Ranking nanobody variants against a bacterial DUF4125 protein

A helical lysine, holding a positive charge among aromatic side chains, was the most distinctive residue of the site studied here. The target was a bacterial DUF4125 domain-containing protein, and the binder was a nanobody. All structures and verdicts on binding came from computation, and none was measured.

Target sequence: MSFANEDIIEKILARELKMFLSVPSIRKSSCQDYPESFKLHRKAQFSCWSRDTLESYLCDLEKAEENGINLMTHKYARMDNLIPPLSSNPLIDTIARYHCAWQRSMIKKYPGIMSGGRPLSSAEDSAFLTSFETYLRGELETYSDATLELLNKDILAKNAQGINMAEELYTFLVKDMGYDSLDEAEQASSKTRR

Starting nanobody: EVQLLESGGGEVQPGGSLRLSCAASGFAFSLYFMHWYRQAPGKQREWVSTISPRSSTEYAESVKGRFTISRDNAKNTLYLQMSSLRAEDTAVYYCARHPLGGALTDVWGQGTLVTVKP

A model of the two together, with the target as the first chain:
């Protein structure tokens, strides 16, 4: 199945996967041996971004490679608070607030699909569960200022159109699983929760 | 509360077979990628097999042709049928859930021990 910007998304996925497989093995990274799951989740996210944002992020990946920097190692180290903050750009907080609000709306609207998922807020982090917010902030800290500006522009445009980007992402995921819509997947989830 | 509970481990002779089960509760099992992992004494945990919500499967090279992953979404149960077992298959086998919006496995069972006696 083809999708918008597939050519550039495949380039991004190839570079990200190489970095992901190179992250030093720690217990939290135990899924490194199954790359198709990584690719599916990343593809769903990138399908929501404009081409300008995708091109900027590909440039970020290329520059990191040229400098011997593994952005995935940095992301996961930040998620575990093993290194100091990588960026103080205030757009990180702005972007995180929009995405957390969108995620909260999804939890409310689709409790079956979202039940048993990660907690939303970083205040709910534990030794065994990392929140949606903590994952998101860890990743955003690896983005260049240019990518953050373009992603923010994407977010503002989506918000002005009344589009929830989390809804777009989960729609992509459930369609890849064979459902026609979030509503269909939600109905199916209620039959199997018991 | 999200829970995974493995069973079916035990002792078996080389060339023998075992079927592992993993009972899942507290989440919409049918929507999740599910994994089997194993950890031999003194070794790092290693991926064994994955099954998608639509029952598409993948296997580590070391177990291809000998192990079969399957699921019963109506019973919220994941299975691993193991055959042609070898001494190197001795390990604690773990059932694991892959989250919908993340790259990292987020829920693990307590494990079930499989011992292949020489």
């Amino acid at each position: 199945m083809s999708f918008a910007n597939e050519d550039i998304i495949e380039k991004i996925l190839a570079r990200e996967l190489k970095m992901f497989l190179s992250v030093p093995s720690i217990r939290k990274s135990s899924c490194q041996d199954y790359p198709e799951s990584f690719k599916l989740h990343r593809k769903a996210q990138f399908s929501c971004w404009s081409r300008d944002t995708l091109e900027s992020y590909l440039c970020d990946l290329e520059k990191a490679e040229e400098n011997g920097i593994n952005l995935m190692t940095h992301k996961y180290a930040r998620m575990d608070n093993l290194i100091p903050p990588l960026s103080s750009n205030p757009l990180i907080d702005t972007i995180a607030r929009y995405h957390c609000a969108w995620q909260r709306s999804m939890i409310k609207k689709y409790p079956g699909i979202m039940s048993g998922g990660r907690p939303l807020s970083s205040a709910e982090d534990s030794a065994f569960l990392t929140s949606f917010e903590t994952y998101l902030r860890g990743e955003l800290e690896t983005y260049s200022d240019a990518t953050l500006e373009l992603l923010n522009k994407d977010i503002l445009a989506k918000n002005a159109q009344g589009i929830n980007m989390a809804e777009e992402l989960y729609t992509f995921l459930v369609k890849d699983m064979g459902y026609d819509s979030l509503d269909e997947a939600e109905q199916a989830s209620s039959k199997t929760r018991r | 509360e999200v829970q995974l509970l493995e069973s079916g481990g035990g002792e078996v002779q080389p060339g023998g077979s075992l079927r592992l089960s993993c009972a899942a509760s507290g989440f919409a099992f049918s929507l999740y990628f599910m994994h089997w992992y194993r950890q031999a004494p003194g070794k790092q945990r290693e991926w064994v097999s994955t099954i998608s919500p639509r029952s598409s499967t993948e296997y580590a090279e070391s177990v291809k042709g000998r192990f079969t992953i399957s699921r019963d979404n109506a019973k919220n149960t994941l299975y691993l049928q193991m055959s042609s077992l070898r001494a190197e298959d001795t390990a604690v086998y773990y059932c694991a859930r892959h989250p919908l919006g993340g790259a990292l496995t987020d829920v693990w069972g307590q494990g079930t021990l499989v011992t292949v006696k020489p």

Each candidate was made from the running best and compared with it.

Candidate 1. Gly102Ser and Ala103Asp changed neighbouring residues in CDR3, whose original contacts were unknown because the starting nanobody could not be placed reliably. The pair was predicted to be beneficial and became the running best. Asp103 formed a salt bridge with target Lys75, hydrogen-bonded to Tyr76 and Tyr135, and lay against Phe38 and Arg42. Binder Ser102 only grazed target His41, Arg118 and Tyr135. A carboxylate plausibly suited this cluster of positive charges and hydroxyl groups, although neither change was tested alone.

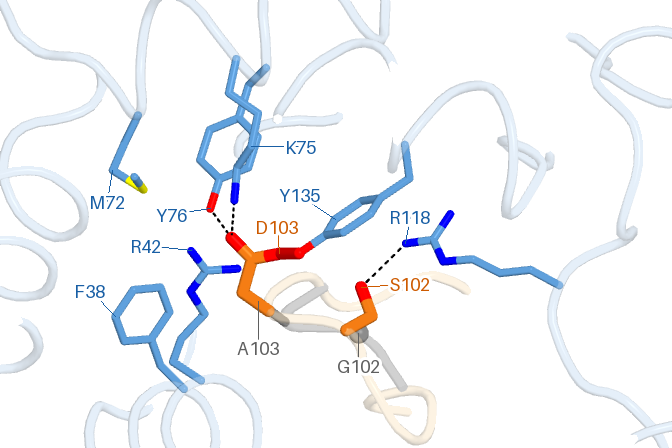
Gly102Ser and Ala103Asp, with old side chains in gray, new ones in orange and target residues, including Arg42, Lys75, Tyr76 and Tyr135, in blue. Throughout, dashed lines are the polar contacts of just the one model drawn; a bond that most other predictions lack is treated as absent in the text.

Candidate 2. Asp103Trp put a large aromatic ring in place of the CDR3 acid that engaged target Lys75, Tyr76 and Tyr135. This was predicted to be strongly deleterious, and no dependable binding mode emerged. Tryptophan could not form the salt bridge and may also have been too bulky.

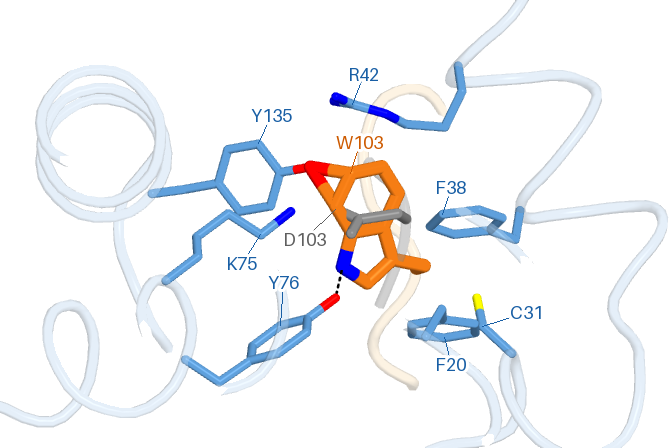
Asp103Trp beside target Phe38, Lys75, Tyr76 and Tyr135.

Candidate 3. His98Trp and Leu104Gly were combined in CDR3. The histidine had hydrogen-bonded to target Ser37 and touched His41, while the leucine had rested on target Tyr76 and Met79. Together they were predicted to be deleterious. Trp98 met target Phe20, Ser37 and Phe38 without the hydrogen bond, Gly104 brushed target Arg118, and other contacts shifted. The loop seemed to have rearranged, but this candidate could not show which change was responsible.

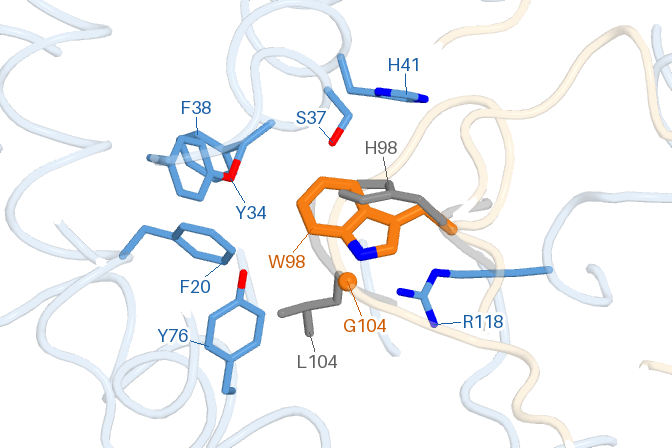
His98Trp and Leu104Gly with target Phe20, Ser37, Phe38, His41, Tyr76 and Arg118.

Candidate 4. His98Phe alone replaced the CDR3 imidazole next to target Ser37 and His41. The predicted effect was strongly deleterious, with the nanobody's position left uncertain. Phenylalanine kept a flat ring but lacked its nitrogens, suggesting that this spot favored a compact, polar side chain.

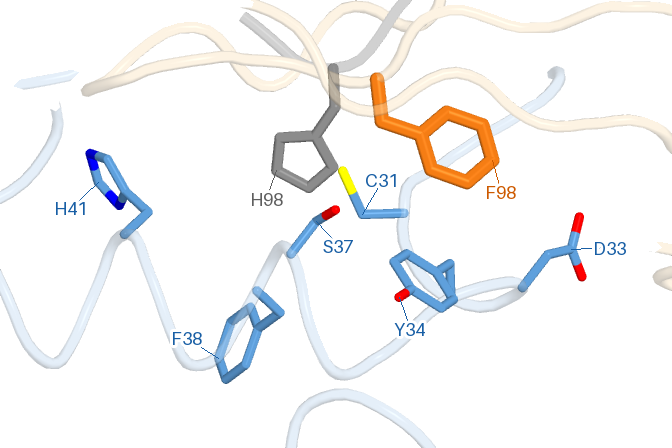
His98Phe near target Tyr34, Ser37, Phe38 and His41.

Candidate 5. In CDR2, Glu58Leu removed the charge from a residue that leaned on target Tyr34. It was predicted to be deleterious. Leu58 found no lasting partner, although binder Ala28 and Tyr32 gained hydrogen bonds to target Ser115. Those bonds apparently did not make up for losing the tyrosine contact and leaving a hydrophobic side chain unpaired.

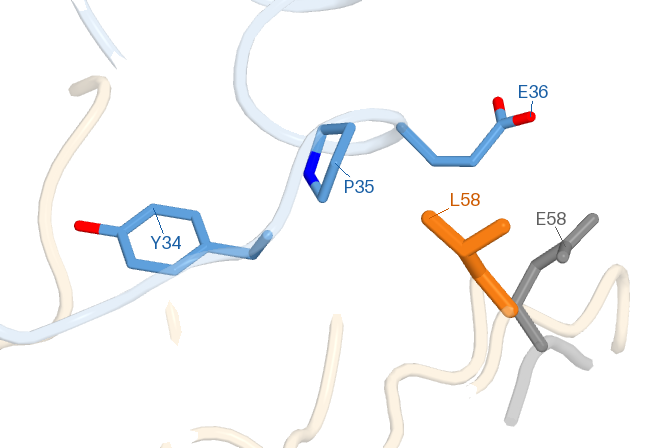
Glu58Leu alongside target Tyr34, Pro35 and Glu36.

Candidate 6. Gly26Ser and Phe33Val both fell in CDR1. The glycine had skimmed target Ser115 and Gly116, and the phenylalanine had covered target Ser37, Leu40 and His41. The prediction for the pair was deleterious, and the complex could not be modelled with confidence. Valine was perhaps too short to span that helical surface, though the serine may have contributed.

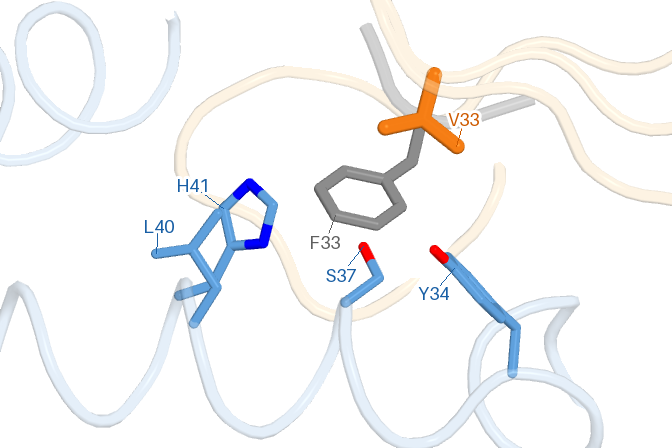
Phe33Val with target Tyr34, Ser37, Leu40 and His41.

Candidate 7. Phe27Glu in CDR1 accompanied Gly101Leu in CDR3. Both old residues had made only light contact, the phenylalanine with target Ser115 and Gly116, the glycine with target His41, Leu169 and Leu173. This candidate was predicted to be strongly deleterious and had no trustworthy placement. Leucine may have crowded a tight turn, or glutamate may have removed aromatic support from CDR1.

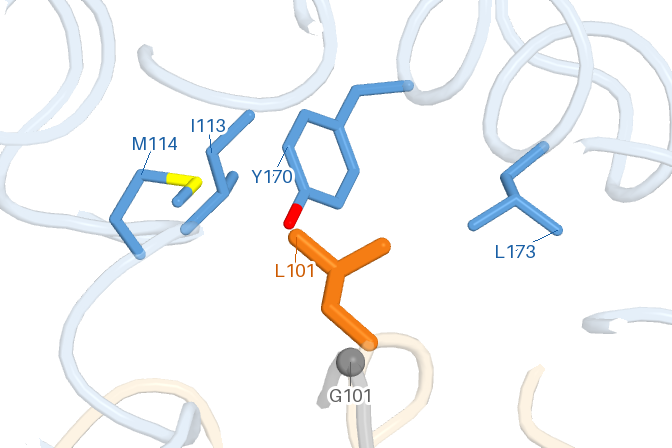
Gly101Leu near target Ile113, Met114, Tyr170 and Leu173, with the old binder overlaid on the new pose.

Candidate 8. Ser102Leu enlarged a CDR3 residue that just reached target His41, Arg118 and Tyr135. A deleterious effect was predicted. Leu102 settled against target Phe132 and Tyr135, and nearby loop residues gained contacts. However, binder Phe33, Trp47 and Asp103 parted from target Leu40, Tyr34 and Phe38, respectively. Making room for leucine probably cost more across the interface than it returned locally.

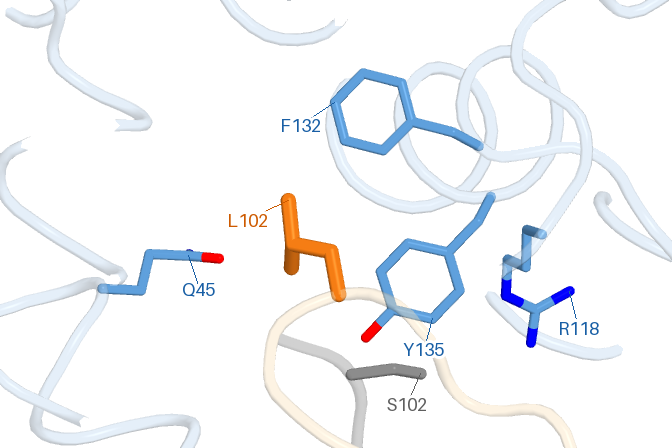
Ser102Leu among target Gln45, Arg118, Phe132 and Tyr135.

Candidate 9. Asp103Gly removed the CDR3 side chain that bonded to target Lys75, Tyr76 and Tyr135. The change was predicted to be strongly deleterious, leaving no well-defined complex. Since glycine and tryptophan fared alike, the missing carboxylate was a likelier explanation than size alone.

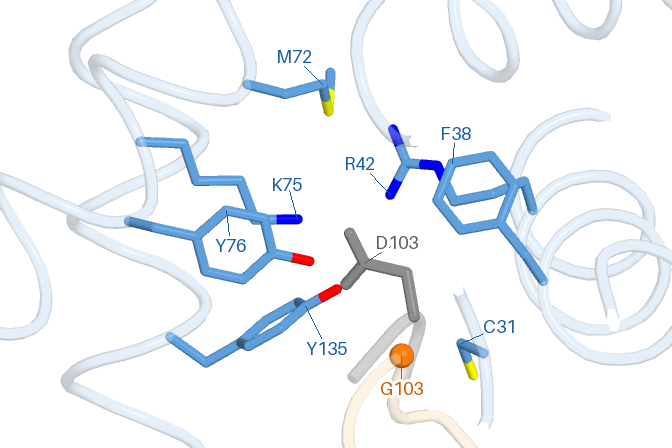
Asp103Gly with target Arg42, Lys75, Tyr76 and Tyr135.

Candidate 10. At the base of CDR3, Arg97Asn shortened a residue that hydrogen-bonded to the backbone of target Gly116. It was predicted to be neutral and was not carried forward. Asn97 made no persistent contact, and several other interactions lapsed, including the hydrogen bond from binder His98 to target Ser37. Meanwhile, binder Ser30 bonded to target Tyr179 and binder Asn76 reached target Thr192, so gains and losses may have balanced.

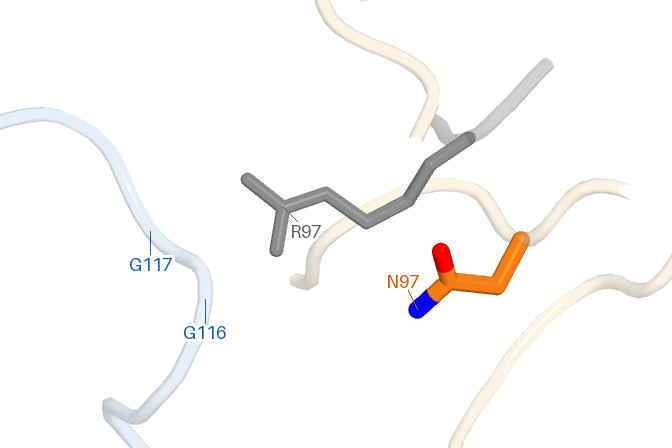
Arg97Asn next to target Gly116 and Gly117.

Candidate 11. Leu100Asp introduced a charge where CDR3 rested against target Tyr170. This was predicted to be deleterious, and the binding geometry became unclear. Aspartate, shorter and costly to strip of water, was probably a poor match for that hydrophobic surface.

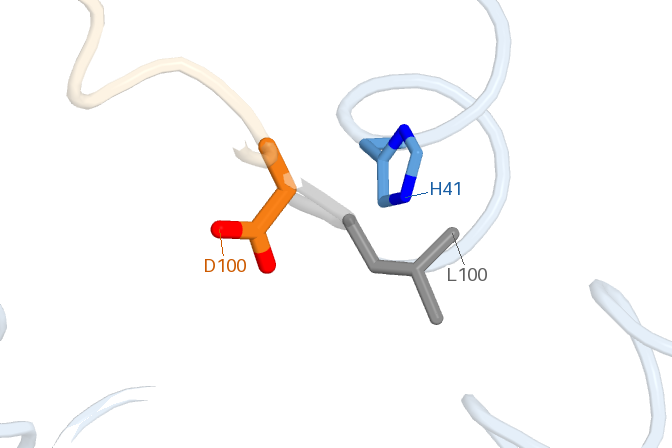
Leu100Asp and target His41, with the old binder superimposed on the new pose.

Candidate 12. Phe27Tyr and Phe33Asn altered two CDR1 rings, the first at the edge of target Ser115 and Gly116, the second against target Ser37, Leu40 and His41. The combination was predicted to be strongly deleterious, and its contacts could not be read reliably. As in candidate 6, losing the Phe33 ring was a plausible cause, but both candidates carried a second change.

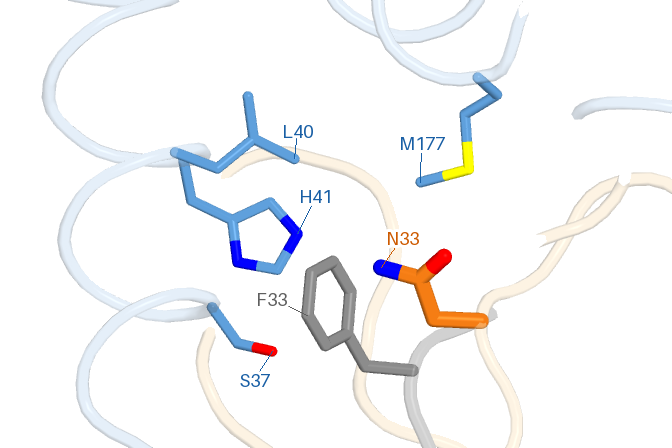
Phe33Asn with target Ser37, Leu40, His41 and Met177.

Candidate 13. Gly26His in CDR1 was paired with Glu58Leu in CDR2, affecting a glancing contact with target Ser115 and Gly116 and a firmer one with Tyr34. They were predicted to be deleterious, with no convincing orientation on the target. Glu58Leu had already been unfavorable alone, so the histidine's role remained unresolved.

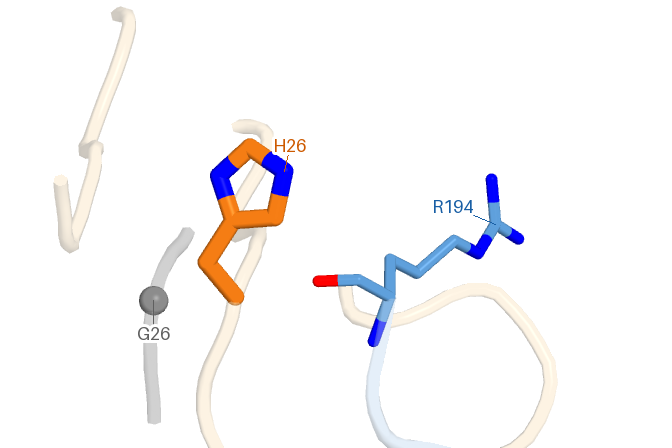
Gly26His with target Arg194.

Candidate 14. Glu58Thr and His98Phe changed the CDR2 residue on target Tyr34 and the CDR3 residue on target Ser37 and His41. Their joint effect was predicted to be strongly deleterious, and the placement was again unreliable. His98Phe had done similar harm alone and could have accounted for this, leaving little to conclude about threonine.

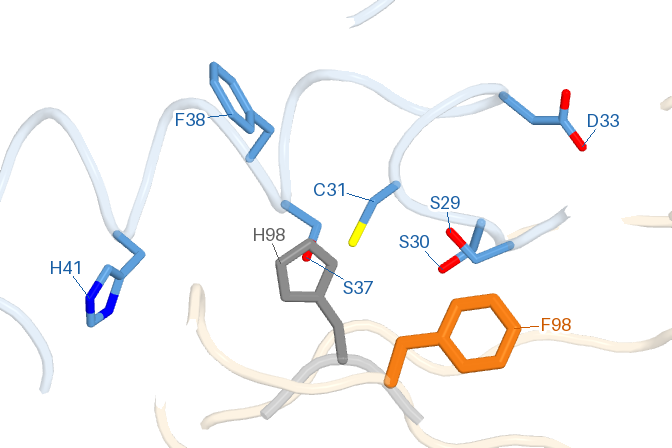
His98Phe amid target Cys31, Asp33, Ser37, Phe38 and His41.

Candidate 15. Ser30Leu placed a larger, nonpolar side chain at a CDR1 position that had no consistent target contact. It was predicted to be strongly beneficial and became the running best. Leu30 nestled against target Ala188 and Ser189 in a helix near the C-terminus. Its longer reach probably extended the interface by burying surface that serine had left open.

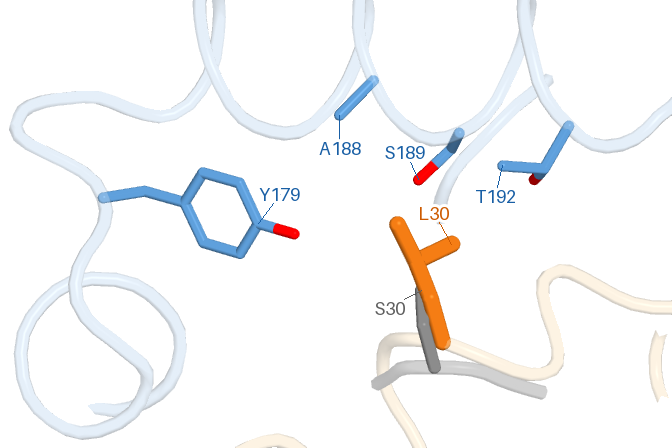
Ser30Leu beside target Tyr179, Ala188, Ser189 and Thr192.

Candidate 16. Leu104Gly, this time alone, removed the CDR3 side chain lying on target Tyr76 and Met79. The change was predicted to be beneficial and was kept. Gly104 made only faint contact with target Phe20, Ser29 and Tyr76, which did not explain the gain. Added flexibility may have eased the fit of neighbouring Asp103. The result pointed toward His98Trp as the liability in candidate 3, although that candidate lacked Leu30.

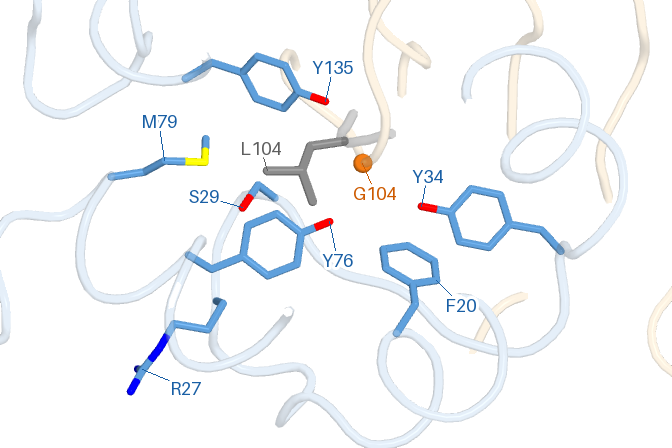
Leu104Gly with target Phe20, Ser29, Tyr76 and Met79.

Candidate 16 was the best overall, carrying Ser30Leu, Gly102Ser, Ala103Asp and Leu104Gly. Its predicted binding ranked far above that of the start, and its interface was modelled with confidence.

Final nanobody: EVQLLESGGGEVQPGGSLRLSCAASGFAFLLYFMHWYRQAPGKQREWVSTISPRSSTEYAESVKGRFTISRDNAKNTLYLQMSSLRAEDTAVYYCARHPLGSDGTDVWGQGTLVTVKP

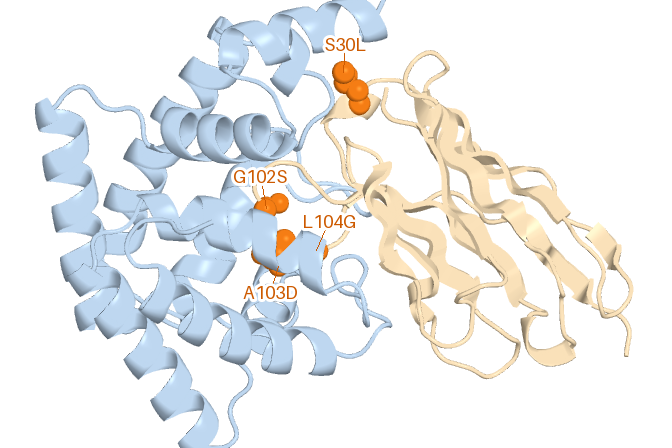
The whole final complex, with the target in pale blue, the binder in pale orange and side chains differing from the start as orange spheres.

Against this target, the predictions favored a polar CDR3 anchor supported by hydrophobic contacts. The anchor was Asp103, pairing with target Lys75 and hydrogen-bonding to Tyr76 and Tyr135. Binder His98 supplied a polar ring for target Ser37 and His41. Small residues were preferred on either side of the aspartate: serine at 102, which ended up bonded to target Arg118, and glycine at 104.

Nonpolar side chains were favored at binder Leu30, against target Ala188, Ser189 and Thr192, and at binder Leu100, against target Tyr170 and Leu173. Keeping the binder's Phe33 ring and Gly101 had support only from paired changes. Binder Glu58 was preferred to leucine despite finishing near the like-charged target Glu36, whereas Arg97 tolerated asparagine. The predictions argued against removing the acid at 103, replacing His98 with a more hydrophobic ring, adding bulk at 102 or putting a negative charge at 100.